# Tracing mutations in a minibinder against a helix-turn-helix protein

The target was a sigma factor-like helix-turn-helix DNA-binding protein from Flavobacteriaceae, or possibly one domain of it.

Target sequence: MEELDPPLINQLISKVTQEIKKLPPKCQAIFVLSKKDGLTNKEISEYMEVSVKTVEAHITNAFEILREKLGEEYSSFLFLLFGKYQGNPVISSSTTK

Starting minibinder sequence: PSLEESARRLREVFERAGRRVADAERRGGSLREILRILRDFETEVKAVFAEADEEDFPVLQRVLEEGRREGFLERYFEYFNQ

Backbone model:
């Protein structure tokens, strides 16, 4: 049984992509720069002319919206695609250790 | 554990998740089954980081990102529309 129309992973990616396109414009722009284009928060802050704290707040807000729209069962898929384990996404030091 | 041991464990977690996803898709599994495999994946990754030294986190994060790009998401990550 290898003839599934889209692979199941593609269905998950498509659903997430749809919700990313619905993000508030500034959140979407910052999220895409971070996750698709691979820019660091510092690079984004310089490009967008906002503080690094502001960049991180938008990324956090984007994830909150995505979790709300997709549901809790997608949280681990969002972690697979975009997750960063540090306890705090803005700071590289960890509070979980 | 040493950085090298933590990195090996993280790569194993990624490889096992990839095999489980591929196997589930081959058997005609459900989205619910895939999401469960991913929940186990997240739990295992967090365990690796929880046991590692904080000074090693930047390298381990890079290993995580490499596994994301070189694993079962490789072609989708490069195109974003596949």

Every structure and binding change described here is a model's prediction, presumably a sensible guess but never measured.

## 1. F14L+L31E+R68A

In the starting binder, F14 rested against target L80, and L31 against target L8 and L12. Binder R68 lay along target L80 and L81 and hydrogen-bonded to the backbone of F79, L80, L81 and G83.

Computed binding went down, and the starting design was kept. The binder shifted, and neither L14 nor A68 held a lasting contact. E31 left target L8 but gained a salt bridge to K15 and a hydrogen bond to Y74. These probably could not repay the lost backbone bonds and hydrophobic contact, though no single mutation can be blamed.

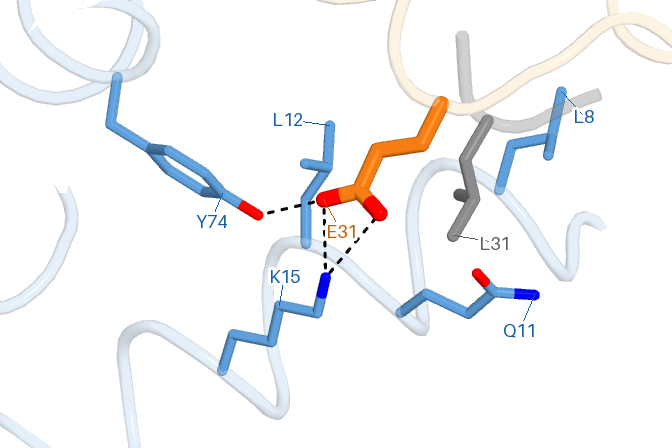
Binder L31E, with the old side chain in gray, the new one in orange, and target L8, Q11, L12, K15 and Y74 in blue. Dashes in these pictures mark polar contacts in a single prediction; only those that persist from model to model count as bonds in the text.

## 2. R26Q+L38Y

Binder R26, in helix 1, had no regular partner on the target, while L38, in helix 2, sat against target S76, F77 and L80.

The pair lowered computed binding and was dropped. Q26 stayed out of the interface, and Y38 kept the leucine's partners while reaching target I9 and L12. The added contacts do not explain the decline, but a bulky ring may fit this spot less comfortably than leucine.

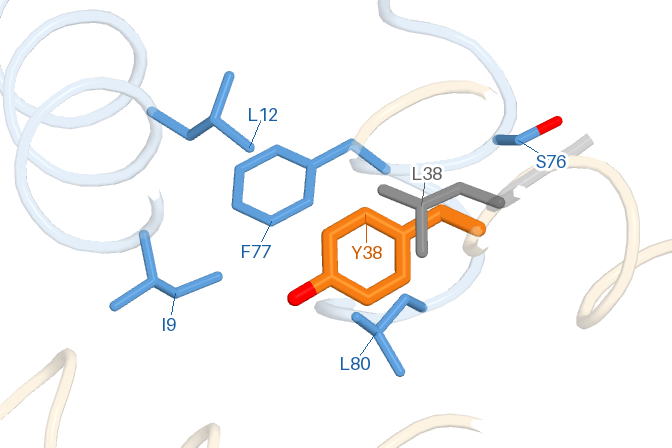
Binder L38Y with target I9, L12, S76, F77 and L80.

## 3. F14A+L38F

This variant shrank binder F14, which touched target L80, and put a phenylalanine where L38 met target S76, F77 and L80.

Computed binding fell, leaving the starting design in place. A14 lost its contact, and F38 added target I9, while binder L35 lost target L12. Both aromatic replacements at position 38 had now accompanied a decline, suggesting crowding, although removing the F14 ring could also account for this one.

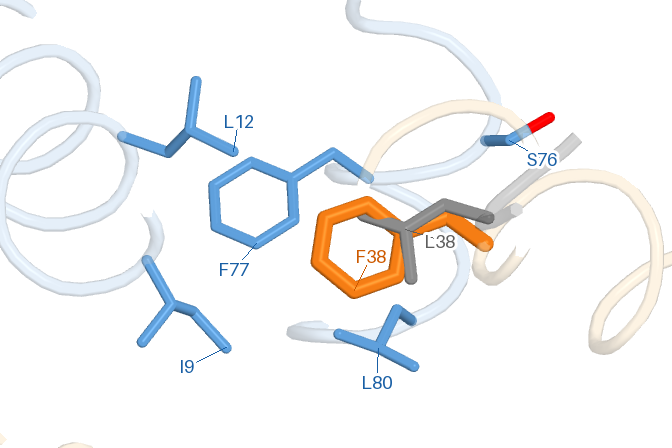
Binder L38F among target I9, L12, S76, F77 and L80.

## 4. L35F+F57W

Two hydrophobic binder residues were enlarged. L35, in helix 2, had touched target L12 and E73, and F57, in helix 3, had touched target Y85.

Computed binding went up, making this the best design so far. Both residues kept their partners, while F35 added target Y74 and W57 added target G87. The larger rings plausibly covered more surface at two separate patches, but their shares of the gain could not be separated here.

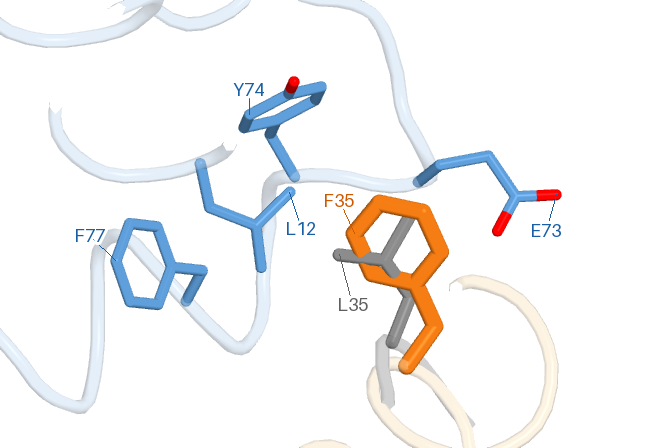
Binder L35F beside target L12, E73, Y74 and F77.

## 5. F35M

The binder's newly introduced F35, in contact with target L12, E73 and Y74, was changed to methionine.

This brought computed binding down, so F35 stayed. M35 still met target E73 and Y74 but no longer L12. Because this mutation came alone, it suggests that hydrophobicity is not enough here: a broad, rigid ring seems to span the two target helices better than a flexible chain.

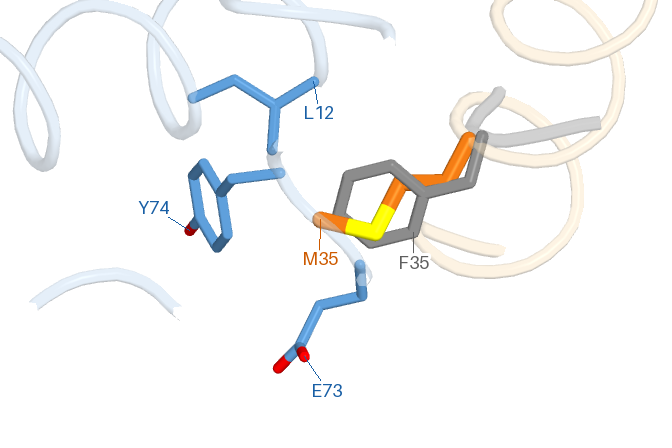
Binder F35M beside target L12, E73 and Y74.

## 6. F49W

Binder F49, in helix 2, leaned against Y85 in a target loop and was replaced by tryptophan.

Computed binding declined, and the mutation was discarded. W49 still touched target Y85, but binder W57 lost its contact with that tyrosine. Positions 49 and 57 shared a partner, so enlarging one may have displaced the other.

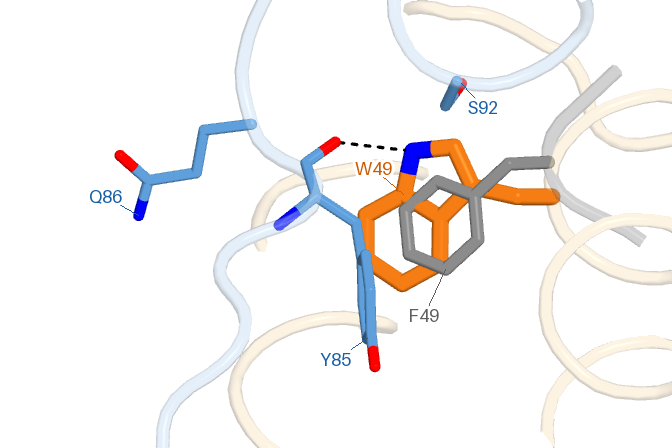
Binder F49W near target Y85, Q86 and S92.

## 7. Q61N+R68Q+F72Y

All three mutations lay in binder helix 3. Q61 touched target K84 and hydrogen-bonded to the backbone of G83 and Y85. R68 bonded to the target backbone at F79, L80, L81 and G83, and F72 only grazed target L80.

Together they raised computed binding, and the variant became the best design so far. In a shifted pose, N61 kept the bond to target Y85, Q68 kept those to F79, L80 and G83, and Y72 settled against I9 and L80. Binder R69 gained a bond to the backbone of target K35, while binder L73 and Y76 reached target F82 and T17, respectively. The benefit may have come from reseating the helix as a whole.

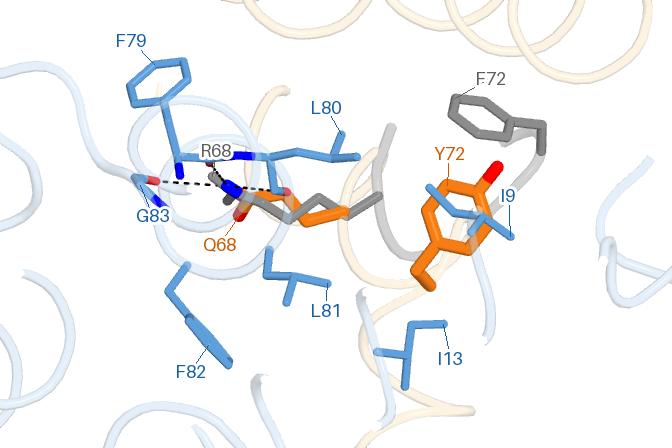
Binder R68Q and F72Y with target I9, I13 and F79 through G83.

## 8. E25H+E42D+F77R

Binder E25, in helix 1, hydrogen-bonded to the backbone of target L8 and I9. E42 bonded to target S76 and touched F79, while the binder's F77 lay against target K35, K36 and F82.

Computed binding dropped sharply, and none of the mutations was kept. D42 preserved the glutamate's contacts, but H25 lost the backbone bonds and touched only target P7, and R77 found no stable partner. Positions 25 and 77 were therefore the likelier causes. An arginine might also be repelled by the two target lysines.

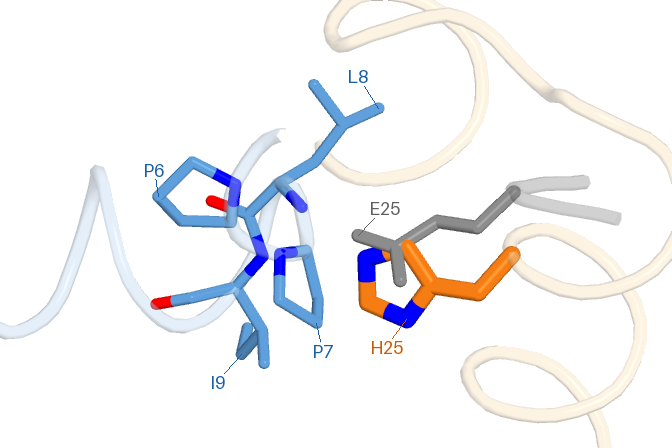
Binder E25H next to target P6, P7, L8 and I9.

## 9. F49R

Arginine replaced binder F49, whose ring sat against target Y85.

The result was lower computed binding, so F49 remained. R49 still touched target Y85, but binder W57 lost target Y85 and G87, and binder N61 lost target K84. As with tryptophan, the replacement kept its own contact while its neighbors lost theirs. Phenylalanine seems to have the shape that lets these residues share the loop.

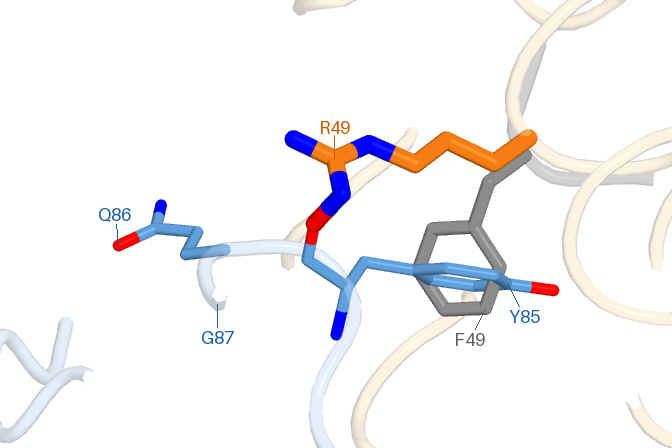
Binder F49R near target Y85, Q86 and G87.

## 10. V21I+E65A+N81D

In the best design so far, binder V21 and E65 made no consistent contact with the target, and N81, in the terminal loop, just brushed target K36.

Computed binding was essentially unchanged, and the variant was not carried forward. I21 reached target I9, and D81 formed a salt bridge with target K36, but binder R69 lost its bond to the backbone of target K35. Gains and losses may have canceled, and a salt bridge near an interface's edge often adds little because water competes for both charges.

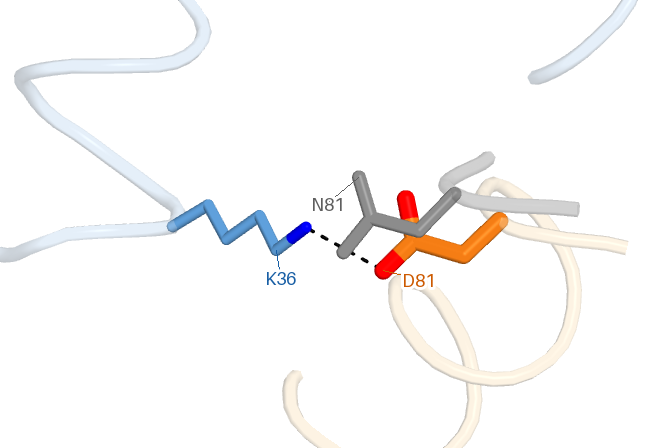
Binder N81D with target K36.

## 11. Y76P

Binder Y76, late in helix 3, touched target I13, V16, T17, I20 and F82. It was mutated to proline.

Computed binding rose, and this became the best design so far. P76 stayed against target I13 and V16 and made a backbone hydrogen bond with T17. Binder R75 now bonded to target N10 and touched I13, and binder F77 reached target I20. Proline usually disrupts helices, but near the end of this one its compact ring may have let the neighboring residues approach the target more closely.

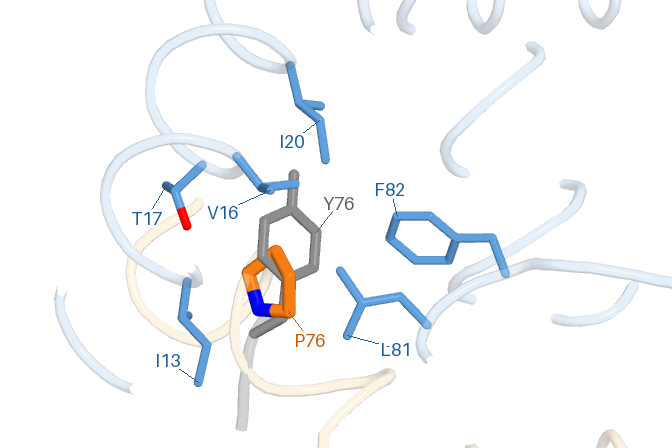
Binder Y76P with target I13, V16, T17, I20, L81 and F82.

## 12. Q68Y+L73M+F77V

Binder Q68 bonded to the backbone of target F79 and G83 and touched L80, L81 and F82. L73 also met target F82, and binder F77 nestled among target I20, F31, V32, K36 and F82.

A steep fall in computed binding ruled this variant out. Y68 still bonded to the target backbone, at F79 and L80, but M73 and V77 both disengaged, and binder R69 lost its bonds to target K35 and K36. Valine was probably too small to fill the ring's place, though the other mutations may have contributed.

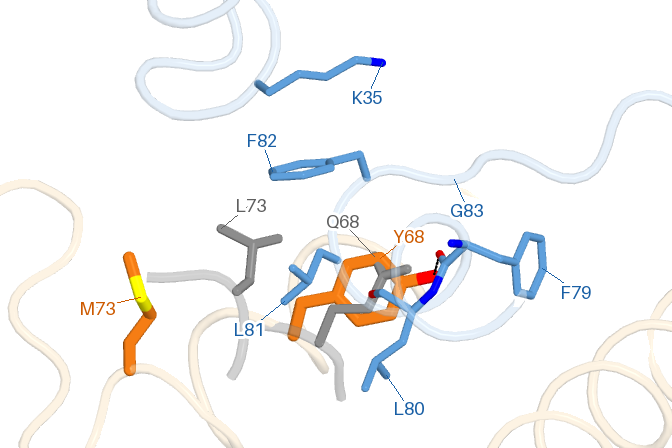
Binder Q68Y and L73M with target K35 and F79 through G83.

## 13. E25M+P58A

Binder E25 touched target P7 and L8 and hydrogen-bonded to the backbone of L8 and I9. Binder P58, in helix 3, had no lasting target contact.

Computed binding went down, and both mutations were set aside. A58 remained uninvolved, while M25 touched target P6 and I9 without hydrogen bonds. Target L8 and I9 lie in the first turn of a helix, where backbone NH groups lack their usual partners. Glutamate likely capped that turn, which methionine cannot do.

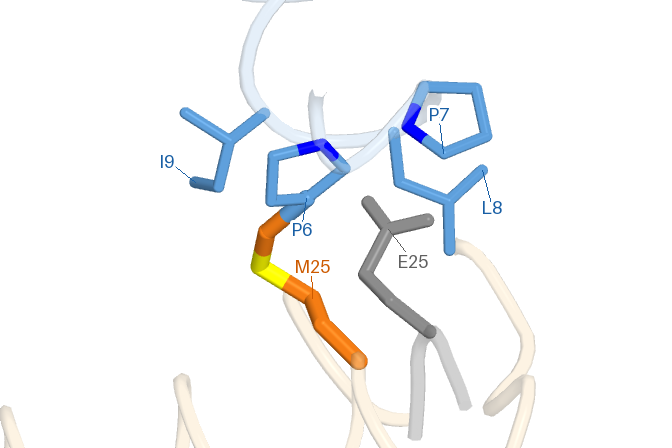
Binder E25M next to target P6, P7, L8 and I9.

## 14. E25K

This single mutation reversed the charge of binder E25, the residue bonded to the backbone of target L8 and I9.

Computed binding plunged, so the glutamate was retained. K25 only skimmed target I9. Farther away, binder R69 lost its backbone bonds and binder Y72 lost target I9. This supports the capping interpretation: the start of a helix favors a negatively charged hydrogen-bond acceptor, and lysine is a positively charged donor.

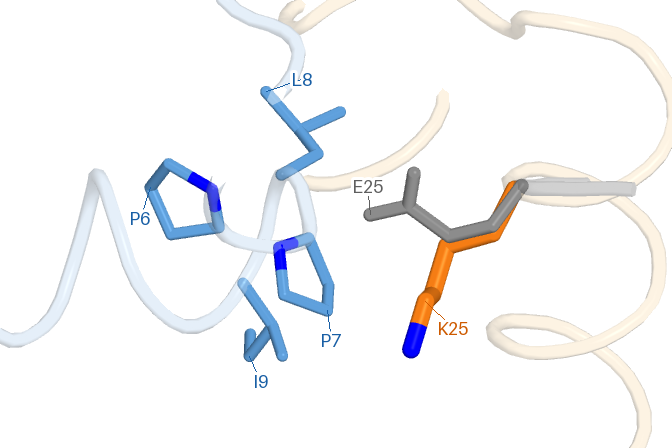
Binder E25K next to target P6, P7, L8 and I9.

## 15. S30M+I34L

Binder S30, in the loop before helix 2, made glancing contact with target L8, and I34 rested against the same leucine.

Computed binding held about level, and the best design so far was left as it was. M30 still only grazed target L8. L34 spread its contact to target I9 and L12, while binder F14 lost target L80. The mutations may simply have redistributed hydrophobic contact without improving the fit.

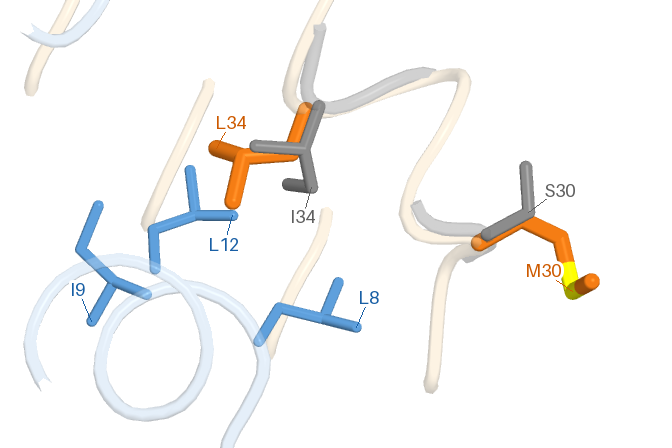
Binder I34L and S30M with target L8, I9 and L12.

## 16. F35R+K46L+F49W

These mutations ran along binder helix 2, where F35 touched target L12, E73 and Y74, and both K46 and F49 touched target Y85.

Computed binding went far down, and the variant was dropped. R35 formed a salt bridge with target E73 but lost L12 and Y74. L46 and W49 both kept target Y85, with L46 adding P89. F49W had already been unfavorable alone in an earlier design, and losing the ring at position 35 probably compounded that despite the new charge pair.

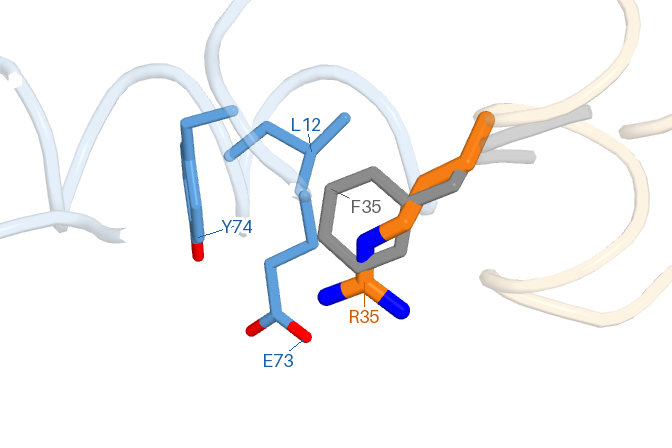
Binder F35R beside target L12, E73 and Y74.

## 17. E25L+F35Q+Q68Y

Binder E25 bonded to the backbone of target L8 and I9, F35 lay against target L12, E73 and Y74, and Q68 bonded to the backbone of target F79 and G83.

Replacing all three cut computed binding severely, and the variant was not kept. The binder could not be placed reliably on the target, so there were no new contacts to interpret. Earlier variants suggest that losing both the helix cap and the aromatic ring was costly, while the part played by Q68Y remained unclear.

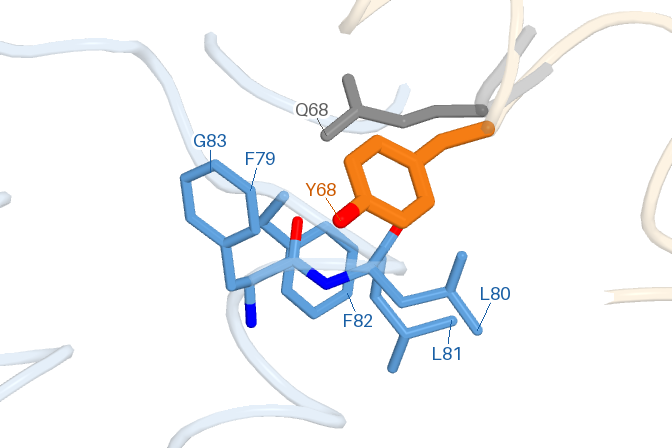
Binder Q68Y, with the variant overlaid on the earlier design's pose, beside target F79 through G83.

## The final design and what the target favors

The best design overall was variant 11, carrying L35F+F57W+Q61N+R68Q+F72Y+Y76P. Its computed binding was far above that of the starting design, and its interface was predicted with confidence.

Final sequence: PSLEESARRLREVFERAGRRVADAERRGGSLREIFRILRDFETEVKAVFAEADEEDWPVLNRVLEEGQREGYLERPFEYFNQ

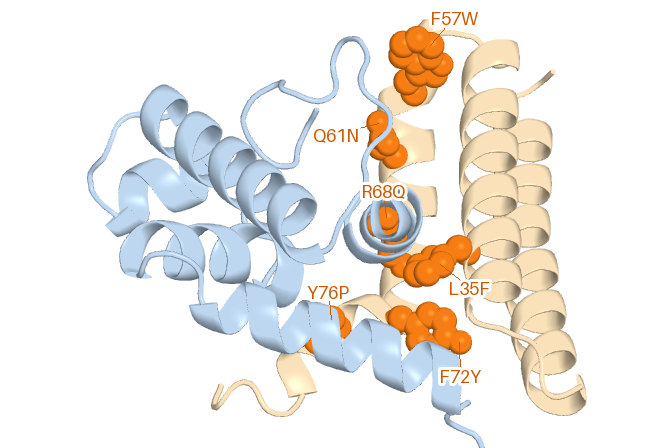
The whole final complex, with the target in pale blue, the binder in pale orange, and side chains that differ from the start as orange spheres.

The predictions favored a binder that combined well-fitted hydrophobic side chains with hydrogen bonds to the target's backbone. Single mutations gave the clearest support to four choices: glutamate at binder position 25 against the backbone of target L8 and I9, phenylalanine at 35 across target L12 and Y74, phenylalanine at 49 against target Y85, and proline at 76 beside target I13 and V16.

With less certainty, grouped mutations favored leucine at binder position 38, tryptophan at 57, and phenylalanine at 77 in the patch around target I20, V32 and F82. They also supported binder N61, Q68 and Y72 as a set, with the amides bonding to the target backbone between F79 and Y85 and the ring covering target I9 and L80.

The predictions argued against a positive or nonpolar residue at binder position 25, giving up the rings at 35 or 77, tryptophan or arginine at 49, and probably aromatic residues at 38. Extra contacts and salt bridges did not reliably raise computed binding, so a new side chain is best judged together with what its neighbors gain or lose.